A minibinder on a single-stranded DNA-binding protein: which side chains suit the surface

The binder covers a sheet face on the target with three kinds of ground: an exposed strand that can pair with a binder strand, a greasy patch beside it, and a polar stretch marked by an arginine and a tryptophan. The target is a single-stranded DNA-binding protein from Bacteria candidate phyla. Every structure and every verdict here is computed from predicted models; none is measured.

The target sequence: MAKGFNKVILMGNLTRDVEVRTTASGQSVANFSLAVNRSWRGQDGQQQDQTSFINCVAWGKVGDIIAQYVRKGSPLLVSGRLDQRSYQDKDGNKRSAVEVVVEDFNFVGGGRSDDPSLSAPSSNQSTNNKSQDVVVEDIDDKPIDLSEIPF

The starting binder, a 93-residue minibinder: GFPFFDEDEDESLSIETLDEDVFLAIIKMLSKEMKNKKLNGAIYASSEGDKYTIEMGFSSDNPEEILKALQKDIKKNVKKGYKVKVTLKIKSN

In silico complex, binder last:
């Protein structure tokens, strides 16, 4: 019997700078929101666009690293789980919030190459991955081999 | 359904399978494509009972073309008798 599975993967741009707070126990928590765009072509050939704003929370070092290297407008890929929380607002009303709890992330796109504080973390200076440039393959006529995707 | 997109208006690719290993492999393939092509978008992968479901949408000049190519590659690579249902939702008529 399969256990419940819950994974979200988002690619979007930060809507504002990351908010970092510290809990009473001393653990960091980072909150941010990603603008995730969708587009399609309508019947008249015009491109249609829609943006969703998705709240994300990142605990501990994951959140600290994100907050250090991204700012409003930065692209970011995150993966994590969808979390729904109930809470009471200041009027006593019960509310529900949906967030992505970040488990992993990747910096996407080159930031400015001239900004030394932003260029270092994208290096993931793997000495074993020197030929692992971002290879953009056209999906047409090129099958993706599922056996090559590690778990 | 998928909590981040409008189910009635958005184009999407849905994938269903009973095989967890296939499910996880497809998630990694889609994540890699999203990163490599810098596709603004979202993937939601979940399970209920024995069924594993992935739903996704992307921002692109040609989202239908990307989604169709992914559907083709998934079907081609699941040739060893694994059962995968792939549904493409297109609204560009």
């Amino acid at each position: 019997m399969a256990k419940g599975f819950n994974k979200v993967i988002l690619m979007g741009n930060l809507t504002r700078d990351v908010e970092v707070r510290t809990t009473a126990s001393g653990q960091s928590v980072a909150n941010f929101s990603l603008a995730v765009n969708r587009s399609w072509r309508g019947q008249d050939g015009q491109q249609q666009d829609q943006t969703s704003f998705i709240n994300c929370v990142a605990w501990g070092k994951v959140g600290d690293i994100i907050a250090q290297y991204v700012r409003k407008g930065s692209p970011l890929l995150v993966s994590g789980r969808l979390d729904q929380r109930s809470y009471q607002d200041k009027d006593g009303n019960k509310r529900s919030a949906v967030e992505v709890v970040v488990e992993d992330f990747n910096f996407v796109g080159g930031g400015r190459s001239d900004d030394p504080s932003l260029s270092a973390p994208s290096s993931n200076q793997s000495t074993n991955n020197k030929s692992q440039d971002v290879v953009v393959e056209d999906i047409d006529d090129k099958p993706i081999d599922l056996s090559e995707i590690p778990f | 359904g998928f909590p981040f997109f409008d189910e009635d208006e958005d184009e999407s690719l849905s994938i269903e399978t009973l095989d967890e290993d296939v499910f996880l492999a497809i998630i990694k393939m889609l994540s890699k494509e999203m990163k490599n092509k810098k596709l603004n978008g979202a993937i939601y992968a979940s399970s209920e009972g024995d069924k594993y479901t992935i739903e996704m949408g992307f921002s692109s000049d040609n989202p239908e073309e990307i989604l169709k190519a992914l559907q083709k590659d998934i079907k081609k690579n699941v040739k060893k008798g694994y059962k995968v249902k792939v549904t493409l939702k297109i609204k560009s008529n």

On the target, the pairing strand runs through F5, K7, I9 and M11, and binder strand 2 (G41, I43, A45, S47) lies along it. The greasy patch includes target V8, L10, I54, L82 and V100, the polar stretch R38, W40 and Q50. Binder F4 and F5 sit in a loop near both areas.

What happens with D10G, a mutation in the binder's first loop, where D10 packs against target R38 and forms a salt bridge with it?
Result: D10→G is expected to enhance affinity, and G10 joins the reference. The salt bridge is gone and G10 only grazes target R38 and W40, while neighboring E9 now packs on W40. Glycine is small and flexible, so the loop may settle more easily, though the pose also shifts.

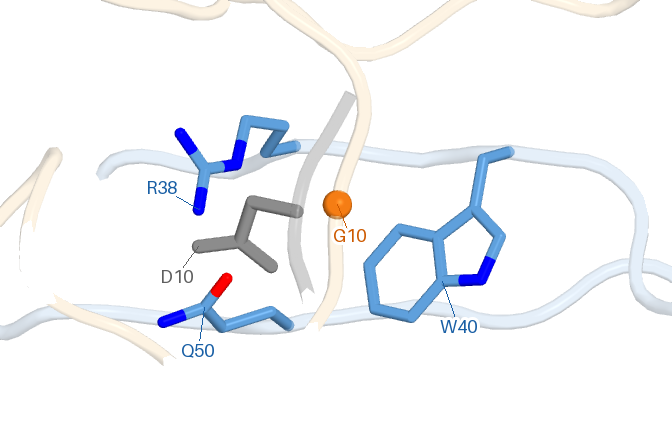
Close-up of D10G with target R38, W40 and Q50; the old side chain is gray, the new one orange and the target's residues blue. Dashes in these pictures mark polar contacts in a single prediction; the text goes by what most predictions agree on, which may be fewer bonds.

What if three mutations arrive together: E9→K, E11→V and S60→E? In the reference, E9 makes a backbone H-bond to target R38 and packs on W40, E11 packs on W40, and S60 makes a backbone H-bond to S39.
Result: the trio is computed to be unfavorable, and the reference stays. All three positions keep those contacts, and V11 adds a backbone H-bond to R38. Elsewhere, S59 no longer packs on R38. These contacts do not explain the loss, and it cannot be assigned to any one mutation.

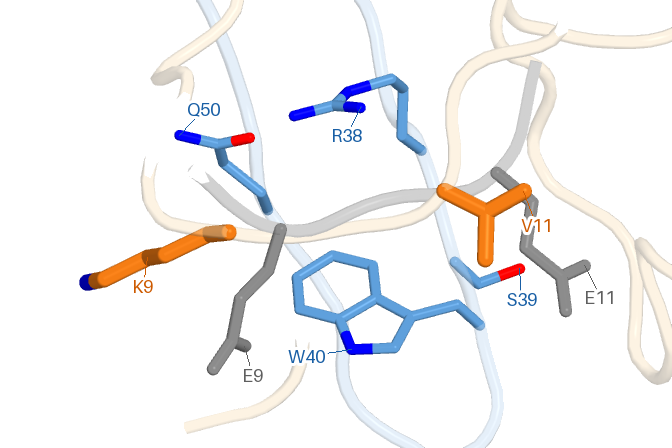
Close-up of E9K and E11V with target R38, S39, W40 and Q50.

How does the binder respond to F4→V, F58→I and D61→L together? F4 packs on target V36, R38 and S52; F58, in strand 3, pairs backbone to backbone with S39; D61, in a loop, makes a backbone H-bond to R41.
Result: this variant is predicted to be harmful and is not kept. V4 now packs only on target I54, I58 merely grazes R38, and L61 gains contacts with S39, W40 and Q47. N40 loses its contacts with N37. Valine is smaller than phenylalanine and has no ring, so it may cover less surface, but the three mutations cannot be separated.

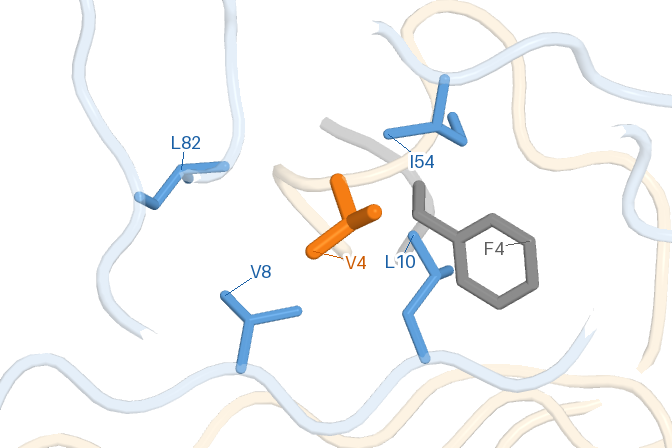
Close-up of F4V with target V8, L10, I54 and L82, the old binder laid onto the new pose.

And S12→H, L24→E and N40→Q together? S12, in strand 1, brushes target R38; L24, in helix 1, packs on F5; N40, in a loop, hydrogen-bonds with N13 and with the backbone of N37.
Result: the combination is expected to enhance affinity, and all three mutations are carried forward. Q40 keeps its old bonds, adds an H-bond with the N37 side chain and packs on G12. H12 and E24 have no steady target contact. Elsewhere, E9 gains a salt bridge with R38, F4 reaches V100 and S31 packs on I9. The longer amide of glutamine may reach its polar neighbors better, but no mutation here is tested alone.

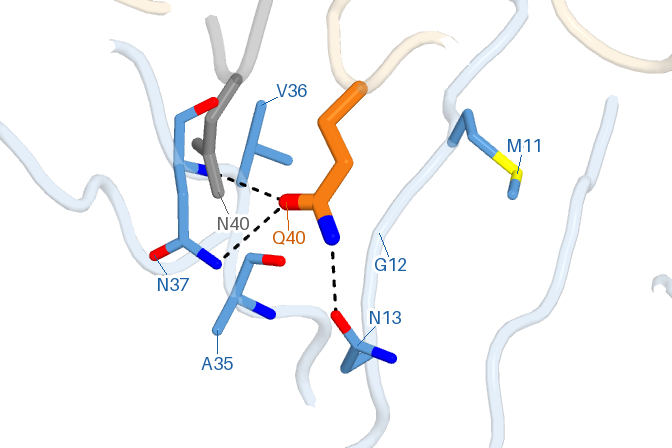
Close-up of N40Q with target M11, G12, N13, A35, V36 and N37.

Does N36→K matter, at a helix 1 position with no steady target contact?
Result: it is predicted to be harmless, with affinity about level, and the reference is unchanged. K36 also finds no steady partner on the target, which fits a side chain that has little to do with the interface.

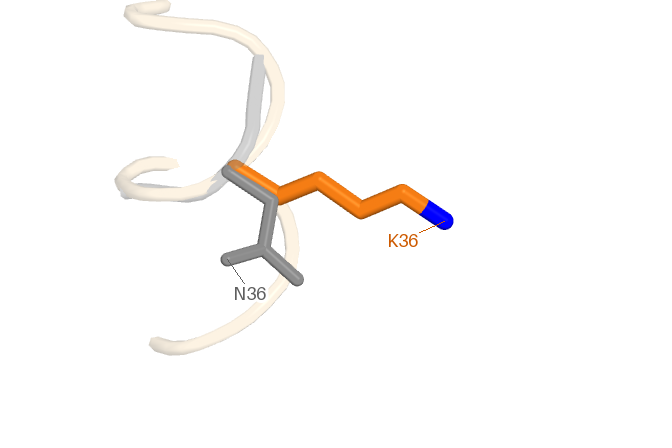
Close-up of N36K, the old binder laid onto the new pose, with no target residue close enough to be drawn.

What do I27→L, F58→I and S60→E do as a set? I27, in helix 1, lightly touches target F5 and I9; F58 now only brushes R38; S60 has no steady target contact.
Result: the set is expected to reduce affinity and is dropped. L27 lightly touches K7 and I9, I58 pairs with the S39 backbone, and E60 makes a backbone H-bond to Q47. Binder F2 moves onto target V8, L10 and I54, while F4 loses V8 and L10. The greasy contacts are reshuffled, perhaps less favorably, and no single mutation can be blamed.

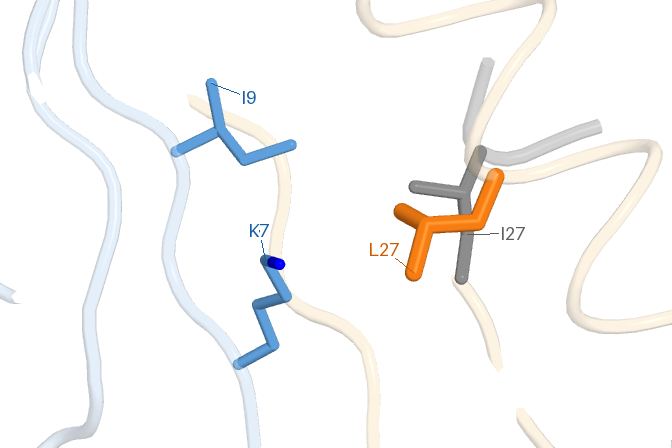
Close-up of I27L with target K7 and I9, the old binder laid onto the new pose.

What does F58→I do by itself, given that F58 barely meets target R38?
Result: the mutation is computed to be unfavorable, so F58 remains. I58 only grazes R38, S39 and W40, while E9 loses its salt bridge with R38 and its packing on Q50, and S31 leaves I9. Isoleucine is smaller and lacks the aromatic ring, so it may fill the position less well.

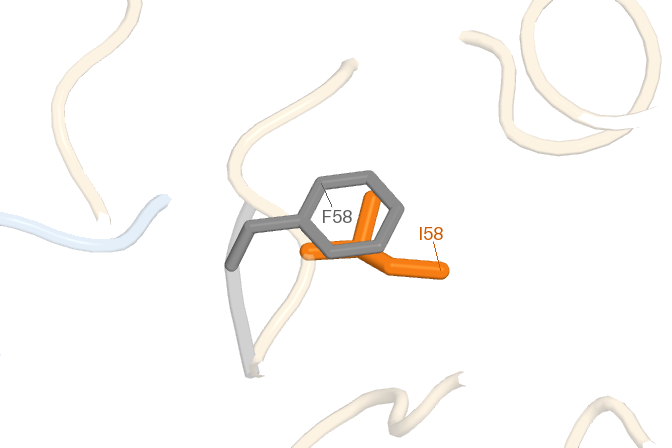
Close-up of F58I, the old binder laid onto the new pose, with no target residue close enough to be drawn.

Can S46, a strand 2 residue that just brushes target F5, become tyrosine?
Result: S46→Y is predicted to be harmful, and serine stays. Y46 touches F5 no more firmly than before, and the same E9 and S31 contacts disappear (E9 with R38 and Q50, S31 with I9). Tyrosine is much bulkier than serine, and the extra size may disturb the neighborhood without earning a new contact.

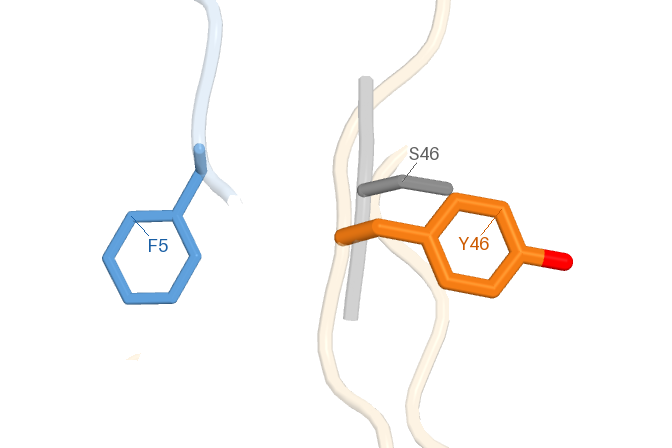
Close-up of S46Y with target F5.

What follows from K85→R, in strand 4, where the lysine has no steady target contact?
Result: affinity is expected to fall, and the variant is set aside. R85 makes no steady contact either, yet F4 loses V100 and E9 loses its salt bridge with R38 and its packing on Q50. Both side chains are positively charged, and the contacts give no direct reason for the drop.

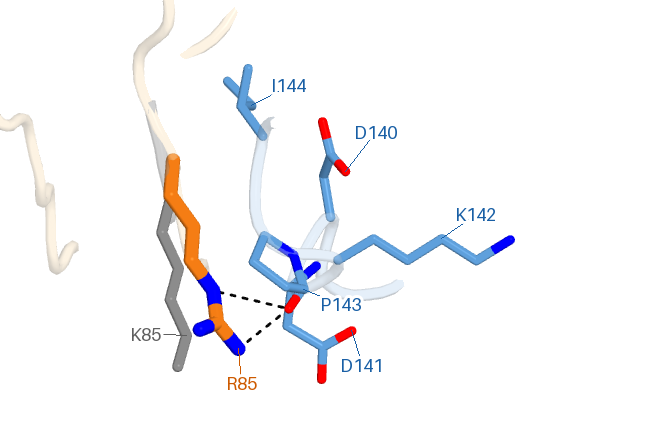
Close-up of K85R with target D140, D141, K142, P143 and I144, the old binder laid onto the new pose.

Is the same exchange, lysine for arginine, tolerated at K38, a loop residue that packs on target V108?
Result: K38→R is computed to be unfavorable and goes no further. R38 of the binder has no steady target contact; neighboring K37 takes over V108, and M34 gains I9 and L10. E9 and S31 lose contacts. The charge is unchanged, so the bulkier arginine head may simply fit this spot less well.

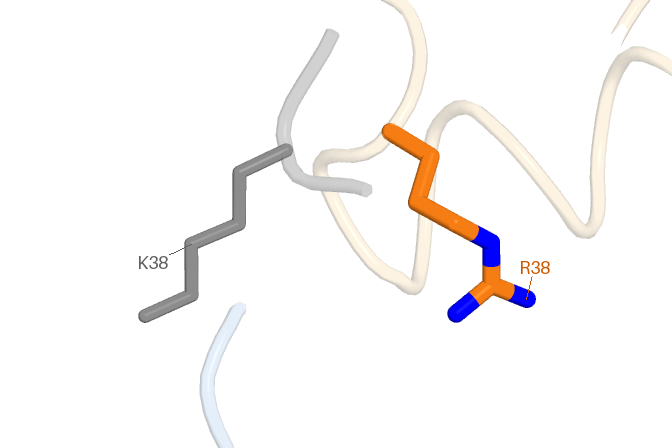
Close-up of K38R, the old binder laid onto the new pose, with no target residue close enough to be drawn.

How much depends on the charge of E9? In the reference it makes a backbone H-bond to target R38, forms a salt bridge with R38, and packs on W40 and Q50. This variant is E9→K alone.
Result: the swap is predicted to be harmless, with no real change in affinity, and E9 is retained. K9 keeps the backbone H-bond and the packing on W40 but loses the salt bridge and Q50. That suggests the salt bridge carries little weight in the prediction.

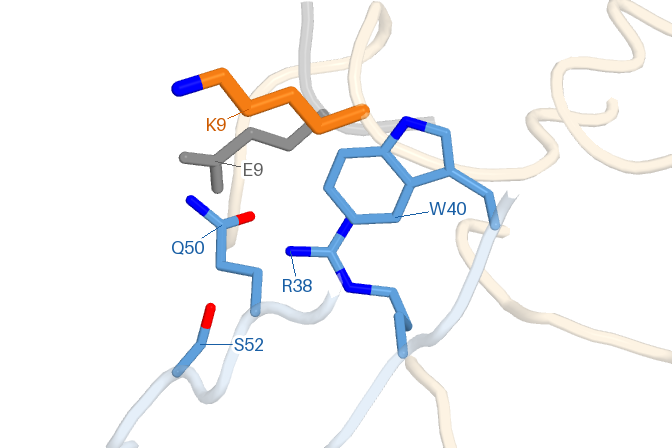
Close-up of E9K with target R38, W40, Q50 and S52.

What becomes of Q71, a helix 2 residue packing on target I149, when it turns into leucine?
Result: Q71→L is also predicted to be harmless, leaving affinity roughly where it was, and the reference keeps Q71. L71 gives up I149 and only skims L146. This outer contact appears to matter little.

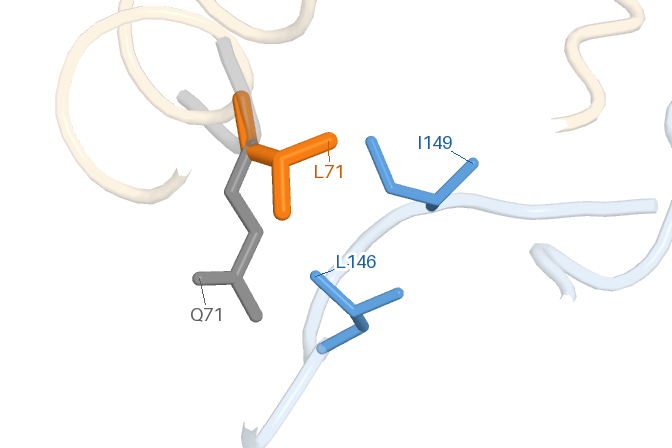
Close-up of Q71L with target L146 and I149, the old binder laid onto the new pose.

What if E9, with the same R38, W40 and Q50 contacts, becomes tryptophan?
Result: E9→W is expected to reduce affinity severely, and it is rejected. W9 packs on target V36 and R38 but loses the backbone H-bond and the contacts with W40 and Q50. F5 loses V36 and R38, and F4 loses V100. Since lysine is tolerated here, lost negative charge alone is a poor explanation; the bulk of tryptophan, crowding the nearby phenylalanines, is a likelier one.

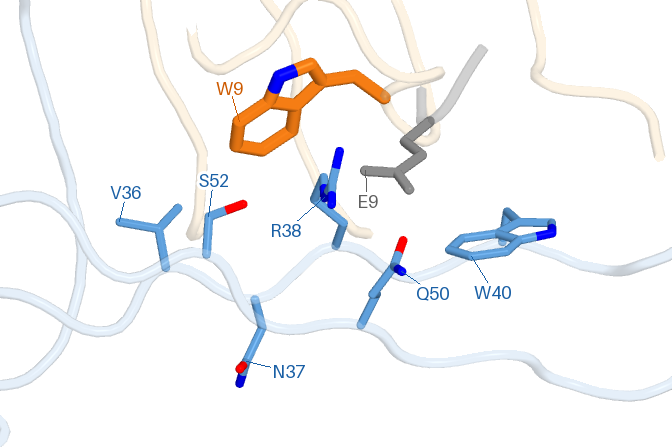
Close-up of E9W with target V36, N37, R38, W40, Q50 and S52.

What do K35→L, K38→R and S46→Y do in combination? K35, in helix 1, hydrogen-bonds with and packs on target N106; K38 packs on V108; S46 brushes F5.
Result: the combination is predicted to be strongly harmful and is discarded. The model no longer settles on a trustworthy binding position, so no new contacts can be read. Leucine cannot form the side-chain H-bond that K35 makes, which may contribute, but the shares of the three mutations are unknown.

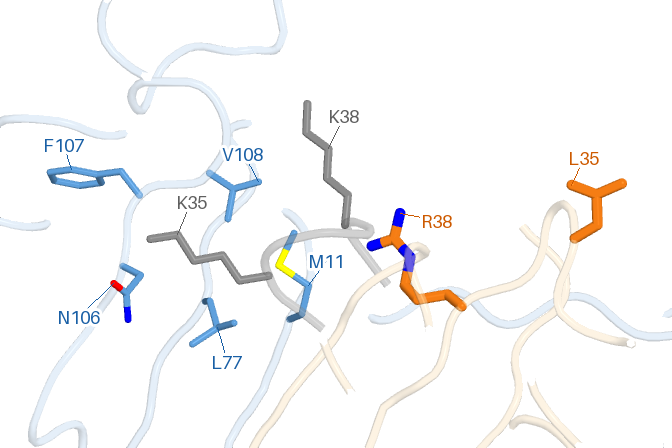
Close-up of K38R and K35L with target M11, L77, N106, F107 and V108, the variant laid onto the earlier design's pose.

And E9→I, S46→H and S47→L? E9 contacts target R38, W40 and Q50, S46 brushes F5, and the S47 side chain hydrogen-bonds to the F5 backbone.
Result: this trio is computed to be highly unfavorable, and the reference holds. Again the predicted placement is too uncertain to yield contacts. Leucine cannot replace the side-chain H-bond of S47, a possible factor, though the mutations are not separated.

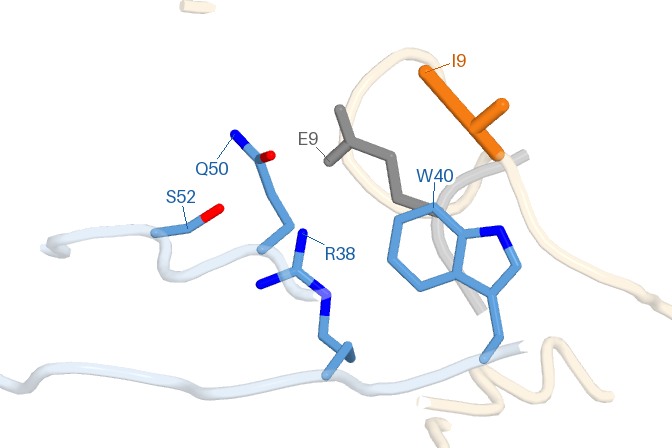
Close-up of E9I with target R38, W40, Q50 and S52, the variant laid onto the earlier design's pose.

What about three mutations away from the center: K72→E in helix 2, with K85→R and L88→I in strand 4? K72 and K85 have no steady target contact, and L88 only brushes target I144.
Result: together they are expected to reduce affinity, and none is adopted. None of the new residues holds a steady contact, and E9 loses its salt bridge with R38 and its packing on Q50. K85→R is unfavorable alone and may contribute, but the contacts do not settle the cause.

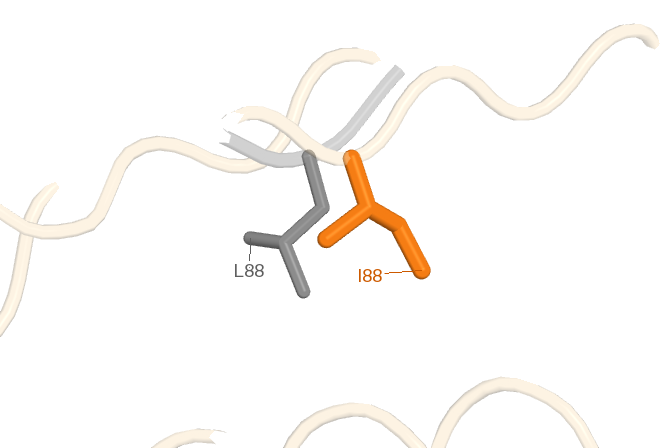
Close-up of L88I, the old binder laid onto the new pose, with no target residue close enough to be drawn.

How does strand 2 take I43→R, alongside Q71→R and K72→L in helix 2? I43 pairs backbone to backbone with target I9 and packs on it; Q71 packs on I149; K72 has no steady contact.
Result: the variant is predicted to be very harmful and is not carried forward. R43 still pairs with and packs on I9, and R71 moves to I139, but F4 loses L10, F5 loses V36 and E9 loses W40. A charged arginine beside greasy I9 is a plausible problem, though the other two mutations may share in it.

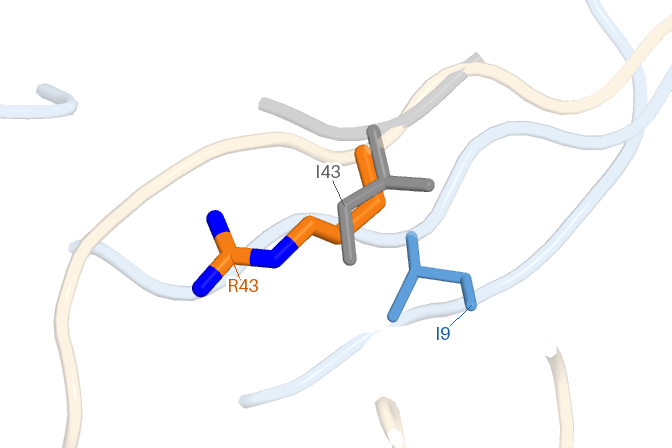
Close-up of I43R with target I9, the old binder laid onto the new pose.

Do milder exchanges fare differently: F4→M, E33→D and I43→V? F4 packs on target V8, L10, I54, L82 and V100; E33, in helix 1, has no steady target contact; I43 pairs with and packs on I9.
Result: affinity is expected to drop, and the reference stands. V43 keeps both contacts with I9. M4 leaves the greasy patch for V36, R38 and S52, adding a backbone H-bond to R38, while F2 moves onto L10, I54 and L82. Methionine lacks the flat aromatic ring of phenylalanine and may fill the patch less well, but the mutations are not tested apart.

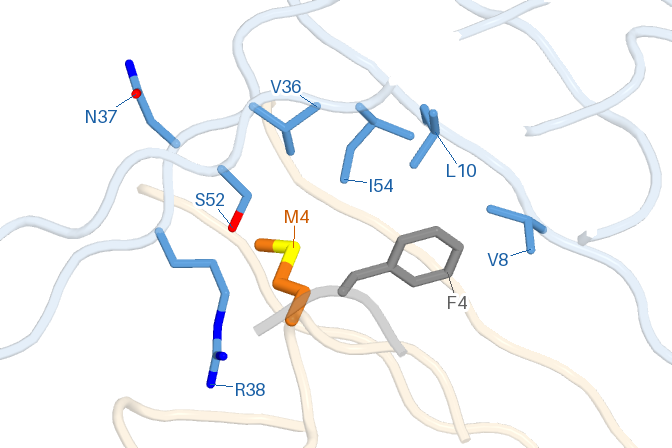
Close-up of F4M with target V8, L10, V36, N37, R38, S52 and I54.

The best design overall is the reference that carries D10→G, S12→H, L24→E and N40→Q, and it is predicted to bind better than the starting binder.

The final binder sequence: GFPFFDEDEGEHLSIETLDEDVFEAIIKMLSKEMKNKKLQGAIYASSEGDKYTIEMGFSSDNPEEILKALQKDIKKNVKKGYKVKVTLKIKSN

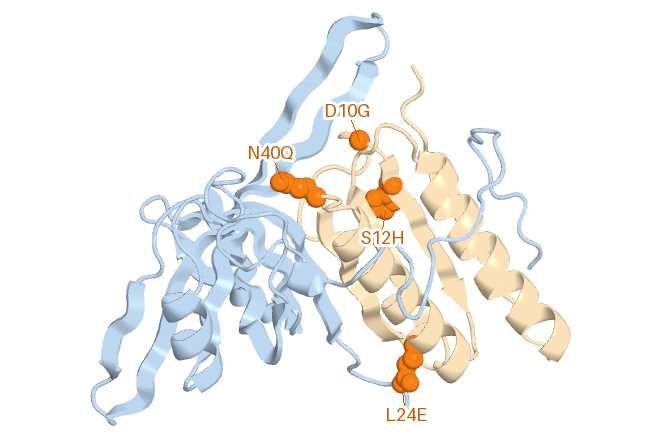
The whole final complex, with the target pale blue, the binder pale orange, and the side chains that differ from the start shown as orange spheres.

What, then, does this target want from a binder? The predictions favor a strand lying along target F5 to M11, with an uncharged, greasy residue at 43 against I9, small serines at 46 and 47, and a large aromatic at 4 over V8, L10, I54, L82 and V100. The evidence at 4, 43 and 47 comes only from grouped mutations, so it is suggestive; tyrosine at 46 is unfavorable by itself. Phenylalanine at 58 is also favored over isoleucine, despite its slight target contact.

Around target R38 and W40, glycine at 10 is favored over aspartate, so an extra salt bridge is not automatically a gain. Position 9 accepts glutamate or lysine, but tryptophan is best avoided. Near N13 and N37, glutamine at 40 looks promising, though it arrives with two other mutations. Lysine at 38 is preferred to arginine, and lysine at 35 offers an H-bond to N106 that leucine cannot. Positions 36 and 71 tolerate the single changes tried, while K85→R shows that a residue without steady target contact can still matter to the prediction.